# Nanobody edits against an Oscillospiraceae regulatory protein

The target is a regulatory protein from unclassified Oscillospiraceae.

Target sequence: MASEFIDIGFGNIAQASRIICVAAAESSPVRRMMQDSKDRGTLVDCCAGKKCKSVIVTDSGLVLTSALSTSDIKEMLG

Starting nanobody, numbered sequentially along the chain: QVQLQESGGGLVQPGGSLRLSCAASGTDVSEHLMGWYRQAPGKERELVASIAASGRTKYAESVEGRFTISRDNVKNTLYLQMNSLKPEDTAMYYCRDHIEDSWGQGTQVTVSS

Predicted complex (target, then binder):
Amino acid sequence: MASEFIDIGFGNIAQASRIICVAAAESSPVRRMMQDSKDRGTLVDCCAGKKCKSVIVTDSGLVLTSALSTSDIKEMLG
Amino acid sequence: QVQLQESGGGLVQPGGSLRLSCAASGTDVSEHLMGWYRQAPGKERELVASIAASGRTKYAESVEGRFTISRDNVKNTLYLQMNSLKPEDTAMYYCRDHIEDSWGQGTQVTVSS
Repeated sequence: MASEFIDIGFGNIAQASRIICVAAAESSPVRRMMQDSKDRGTLVDCCAGKKCKSVIVTDSGLVLTSALSTSDIKEMLG
Repeated sequence: QVQLQESGGGLVQPGGSLRLSCAASGTDVSEHLMGWYRQAPGKERELVASIAASGRTKYAESVEGRFTISRDNVKNTLYLQMNSLKPEDTAMYYCRDHIEDSWGQGTQVTVSS
């Protein structure tokens, strides 16, 4: 099947093969990682003003935030 | 505030068809991951079909080829076209907005055997 892109909310798409992990955005360690990434300029906010529920870590070091849950992202990857 | 209102359920013979509707307000079905779920008596609620903002759809294996999820962005309404219905499709069907974590009240589908 073609190189798969998944919808990570609001029509933003990410290449599935470049995803390292998907984590819930609520935990303190993940929130710290998000802040660290933002400070370095490697955070890409895809939440469009809604509550961010998940964080997607890519193999390039970019960190994407999404308003979709980790369960939703898993379903997209399935 | 988000409201989701399902309709279109009913009693139908095996092999028949129904079209479920979910009218939404306070949210935008074109921009959100939207889903149809069902719950049969004694079973857990299960995902039947979803449609993402990009238009990509996914279906439970048990309904693939028979059900089609769609939406009308002008009417802000989500649909589930259900063809070739079987008794095992009998369930309460729910509309969900995955961004808002909102659910409708459900509409009953009963397939008589």

All structures and binding outcomes here are computed predictions, and none has been measured.

## The CDR3 and CDR2 loops

What does I99N do in CDR3, where the binder's Ile99 rests against target Phe10, Lys50, Ala67 and Leu68 and makes a backbone hydrogen bond to Lys53? The design ranks lower than the start. Asn99 keeps only the Phe10 contact, and CDR2 loses contacts with target Asp7 and Phe10. A polar amide probably suits this largely nonpolar patch poorly.

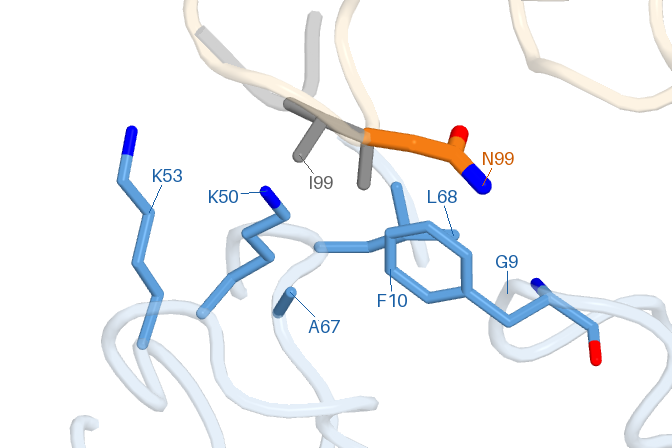
I99N, with the old side chain in gray, the new in orange, and target residues including Phe10, Ala67 and Leu68 in blue. Here and below, any dashes link polar atoms that lie close in one sampled model; only those that persist from model to model count as bonds in the text.

How does A53T fare in CDR2, where Ala53 touches target Phe10 and hydrogen-bonds to Asp7 through its backbone? The edit is computed to be unfavorable. Thr53 keeps both contacts, reaches target Gly11 and bonds to the Phe10 backbone, while the binder's Ser54 stops packing against Asp7. Disturbing that neighbor may cost more than the additions repay.

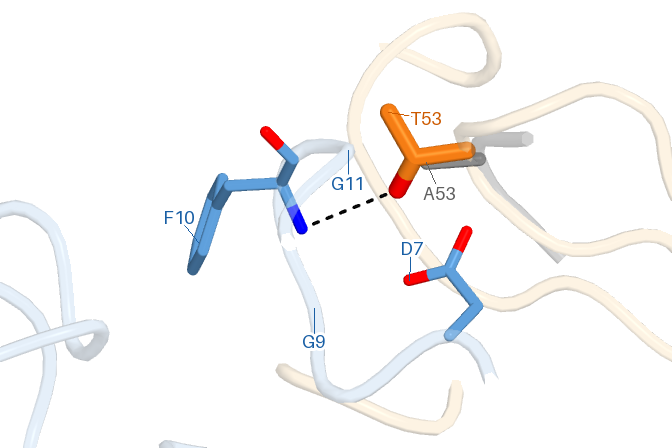
A53T beside target Asp7, Phe10 and Gly11.

What follows from H98G, given that the binder's His98 packs against and hydrogen-bonds to target Asp72, while its backbone bonds to Lys53? The modelled interaction gets stronger, and this becomes the best design so far. Gly98 only grazes the target, and the binder's Asp101 loses its salt bridge to Lys53, but binder Arg96 gains one to Asp72. Removing the ring plausibly lets a better charge partner reach that acid.

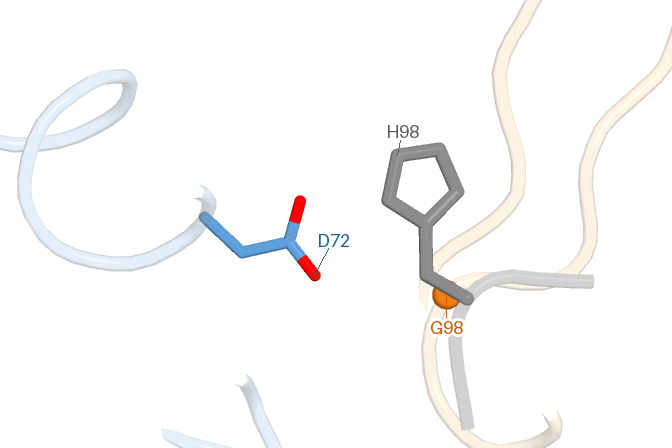
H98G beside target Asp72.

With H98G carried forward, what do E31T and R56Y do together? Beforehand, Glu31 in CDR1 only brushes target Phe10, and Arg56 in CDR2 only brushes Phe5 and Ile13. The pair is predicted to stabilize the complex, and both edits join the best design so far. Thr31 stays marginal, whereas Tyr56 lies against target Phe5, Ile6 and Ile13; binder Lys58 loses its packing with Glu75. An aromatic ring covering hydrophobic residues is the likely gain, though neither edit is tested alone.

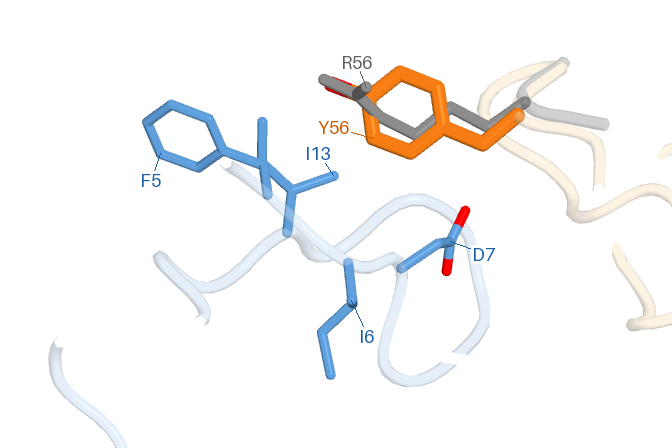
R56Y with target Phe5, Ile6, Asp7 and Ile13.

What about T31P with G98V, where binder Thr31 skims target Phe10 and the Gly98 backbone now hydrogen-bonds to target Lys53? This design ranks far lower, and the nanobody cannot be reliably placed on the target. Proline and branched valine both restrict the backbone, so either could distort its loop.

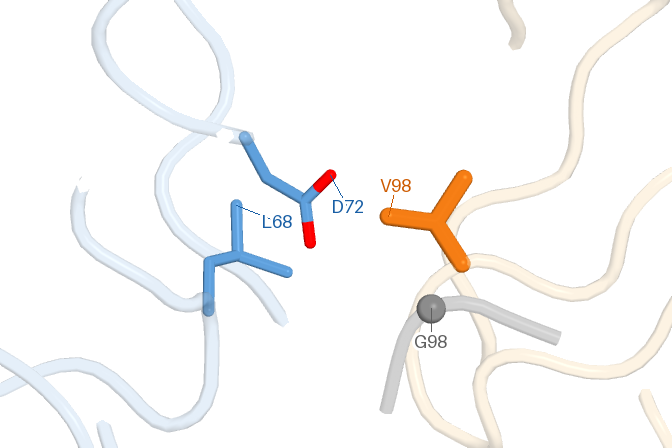
G98V near target Leu68 and Asp72.

How do two leucines, Y56L and I99L, compare? Binder Tyr56 covers target Phe5, Ile6 and Ile13, while Ile99 meets target Phe10, Lys50, Lys53, Ala67 and Leu68. The pair underperforms badly in silico. Leu56 keeps only Ile6, and Leu99 loses both lysines. Also gone are the Gly98 backbone bond and binder Leu33's contact with target Met76. Shape seems to matter as well as hydrophobicity, but the two effects cannot be separated.

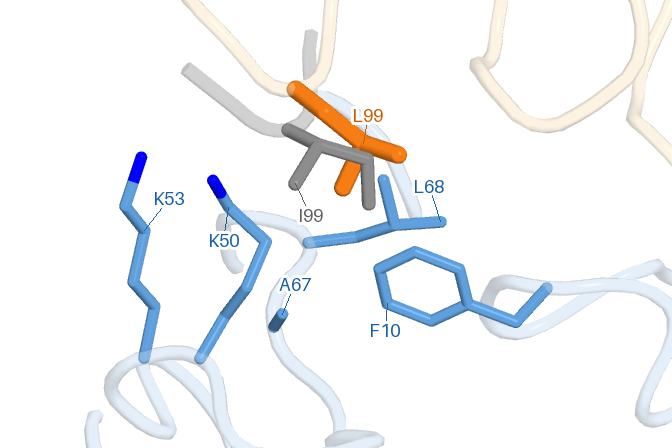
I99L among target Phe10, Lys50, Lys53, Ala67 and Leu68.

What happens with Y56G and D101H, when Tyr56 lies on the target's Phe5, Ile6 and Ile13, and Asp101 in CDR3 hardly reaches target Lys53? The modelled interaction gets weaker. Gly56 has no lasting contact. His101 meets target Lys53 and Leu68 and bonds to the Ala67 backbone, but binder Gly98 and Ile99 lose their bonds to Lys53. The missing ring, the lost bonds or both may be responsible.

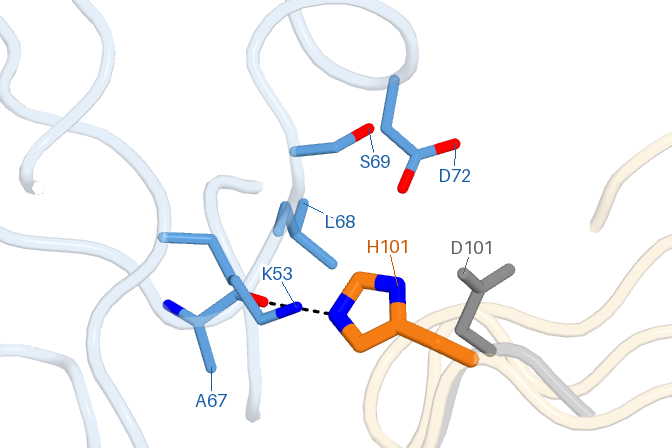
D101H with target Lys53, Ala67 and Leu68.

Does D101E, which lengthens a binder acid in faint contact with target Lys53, make a difference? The design ranks about the same, so Asp101 stays. Glu101 packs against Lys53 and forms a salt bridge with it. The cost of shedding water and ordering flexible side chains may cancel that attraction.

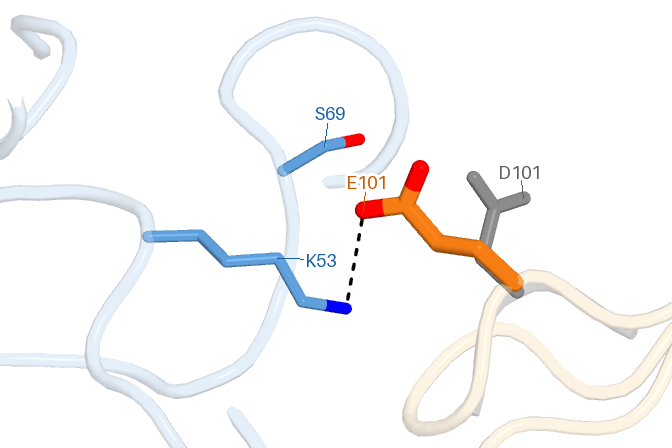
D101E near target Lys53 and Ser69.

## CDR1 and CDR2 around target Asp7 and Phe10

What does S54Y do, where the binder's Ser54 nestles against target Asp7 and hydrogen-bonds to it through both backbone and side chain? It is predicted to destabilize the complex greatly. Tyr54 loses Asp7 and merely grazes target Ile13. Binder Thr31 and His32 gain contacts with Phe10, and Lys58 with Glu75, but binder Leu33, Ala53 and Tyr56 all lose packing. The ring is probably too large for the site and shifts the nanobody.

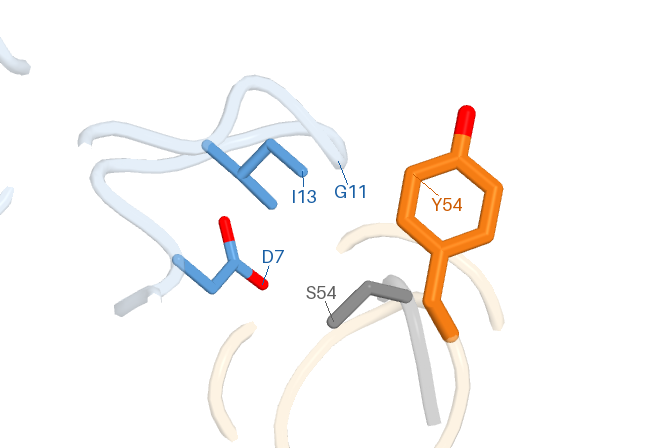
S54Y with target Asp7, Gly11 and Ile13.

Does H32V matter in CDR1, where His32 now only skims target Phe10? The design ranks lower than the best design so far. Val32 touches Phe10 just as lightly, so the contacts do not explain the result.

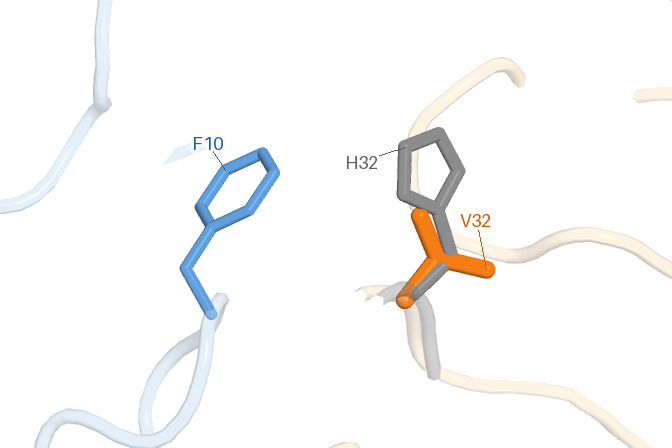
H32V beside target Phe10.

How does L33I with S54L fare? Binder Leu33 sits against target Leu68, Asp72 and Met76, and Ser54 hydrogen-bonds to target Asp7. The combination is computed to be highly unfavorable and yields no dependable bound arrangement. Leucine cannot replace serine's hydroxyl bond, and isoleucine branches closer to the backbone than Leu33 does; either change could spoil the fit.

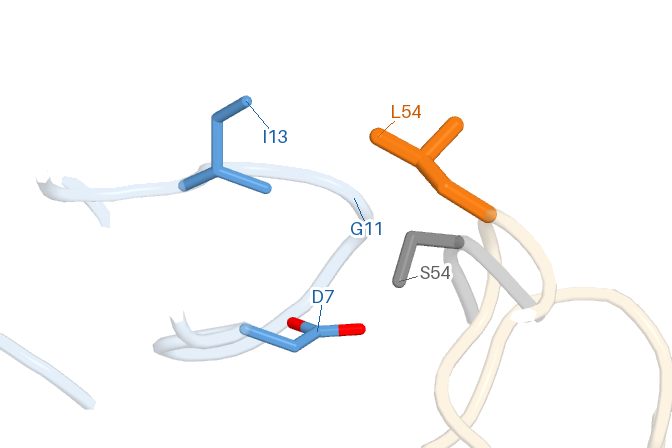
S54L near target Asp7, Gly11 and Ile13.

What of the polar pair S54N and D101S, replacing the serine bonded to target Asp7 and the aspartate that brushes target Lys53? The modelled interaction gets much weaker. Asn54 only skims Asp7 and Ile13, and Ser101 stays marginal. Binder Ile99 picks up target Gly9, but Ala53 loses target Phe10, and Tyr56 loses Phe5 and Ile6. CDR2 appears to be unseated, though this design cannot apportion the cause.

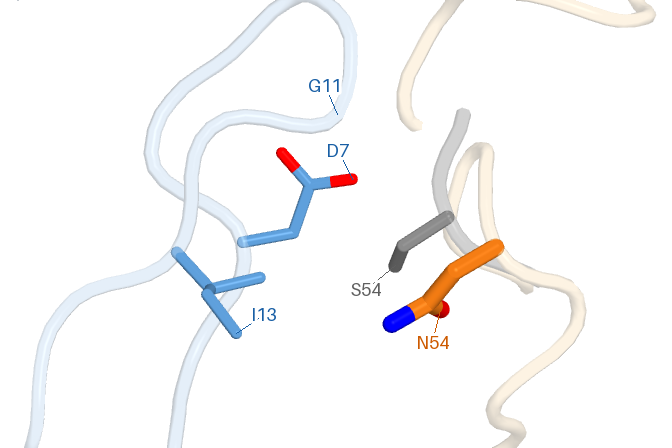
S54N with target Asp7, Gly11 and Ile13.

What if S54K puts a positive charge where the binder's serine hydrogen-bonds to target Asp7? This design ranks far lower. Lys54 keeps the backbone bond and touches target Gly11, but forms no salt bridge. Binder Ala53, Tyr56 and Gly98 lose contacts with Phe10, Ile6 and Lys53, respectively. Lysine is probably too long to pair with an acid so close by.

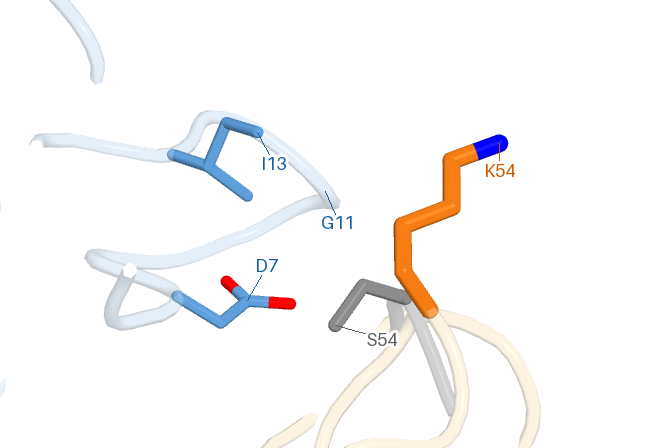
S54K beside target Asp7, Gly11 and Ile13.

## CDR3 and CDR2 across the target's strands and helix

How do Y56F and I99N behave together? Binder Tyr56 covers target Phe5, Ile6 and Ile13, and Ile99 occupies the patch around target Phe10 and Leu68. The pair underperforms severely in silico, leaving the binding geometry uncertain. Since I99N was already unfavorable in the starting design, it is a likely contributor; the effect of removing tyrosine's hydroxyl is unknown.

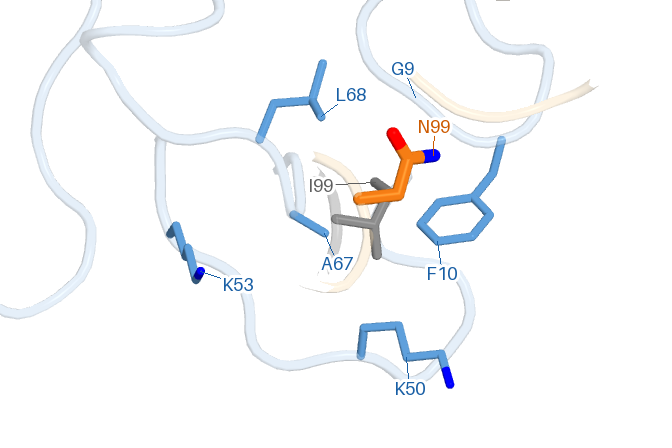
I99N among target Phe10, Lys50, Ala67 and Leu68.

What does G98D do, at a binder glycine whose backbone bonds to target Lys53? It is predicted to destabilize the complex sharply, and no trustworthy placement emerges. The new acid might repel target Asp72 or compete with it for binder Arg96.

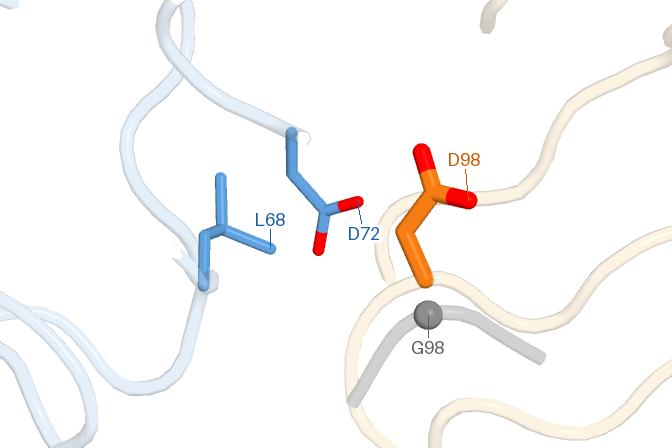
G98D near target Leu68 and Asp72.

What about K58T with G98N, where binder Lys58 lightly touches target Glu75 and Gly78, and Gly98 bonds to target Lys53? The design ranks far lower, with a structure too uncertain to read contacts from. The other results at position 98 point toward the loss of glycine, although K58T may contribute.

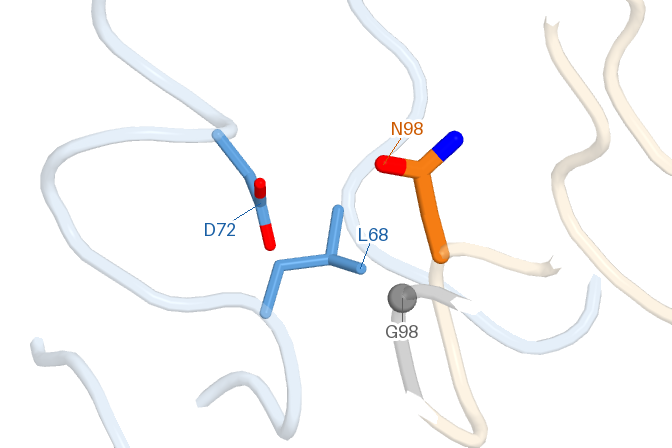
G98N beside target Leu68 and Asp72.

How does S54N fare alone, replacing the serine that packs against and hydrogen-bonds to target Asp7? It is computed to be unfavorable, though less so than with D101S. Asn54 keeps the packing and backbone bond but lacks the side-chain bond, and binder Tyr56 slips off target Ile6 and Ile13. Even a modestly larger polar residue seems unable to match serine's geometry.

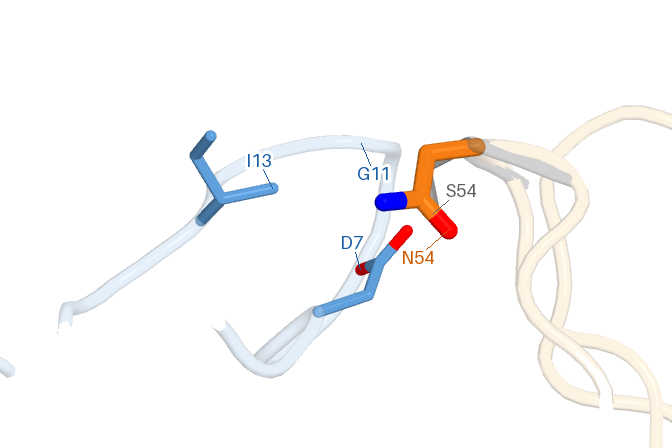
S54N near target Asp7, Gly11 and Ile13.

What happens when G98Y puts a ring on the binder residue whose backbone bonds to target Lys53? The modelled interaction gets weaker. Tyr98 gives up that bond, leans on target Asp72 and hydrogen-bonds to Glu75, which binder Tyr37 now also reaches. Binder Leu33 loses Asp72, and Tyr56 loses Ile6. Tyrosine fares better than the smaller aspartate, so size alone cannot explain this position; charge and glycine's backbone freedom may also count.

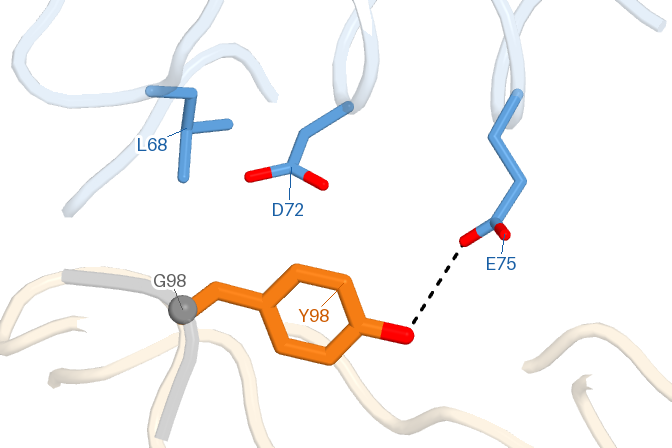
G98Y with target Leu68, Asp72 and Glu75.

## The whole interface

The best design overall carries E31T, R56Y and H98G. It ranks far higher than the start, and its interface is predicted with confidence.

Final sequence: QVQLQESGGGLVQPGGSLRLSCAASGTDVSTHLMGWYRQAPGKERELVASIAASGYTKYAESVEGRFTISRDNVKNTLYLQMNSLKPEDTAMYYCRDGIEDSWGQGTQVTVSS

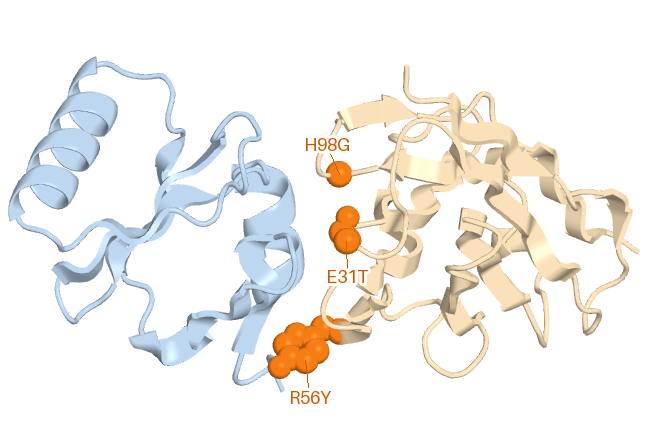
The final complex, with the target in pale blue, the binder in pale orange and the side chains that differ from the start as orange spheres.

In CDR2, the predictions favor small residues against target Asp7: alanine at 53 and especially serine at 54, whose hydroxyl bonds to the acid. Beside them they favor tyrosine at 56, spread over target Phe5, Ile6 and Ile13, although that evidence comes only from paired edits.

In CDR3, they favor isoleucine at 99 for the patch around target Phe10 and Leu68, and glycine at 98, which appears to let binder Arg96 pair with target Asp72. The backbones at 98 and 99 both hold target Lys53. Binder Leu33 against target Leu68, Asp72 and Met76, Leu47 against Glu75, and the Glu100 salt bridge to Lys50 also support the modelled interface, though none is tested by an edit of its own.

The predictions argue against larger side chains at binder positions 53 and 54, a polar amide at 99, valine at 32, and replacing Gly98, especially with an acid. New contacts tend not to pay when they displace the existing ones around target Asp7 and Lys53.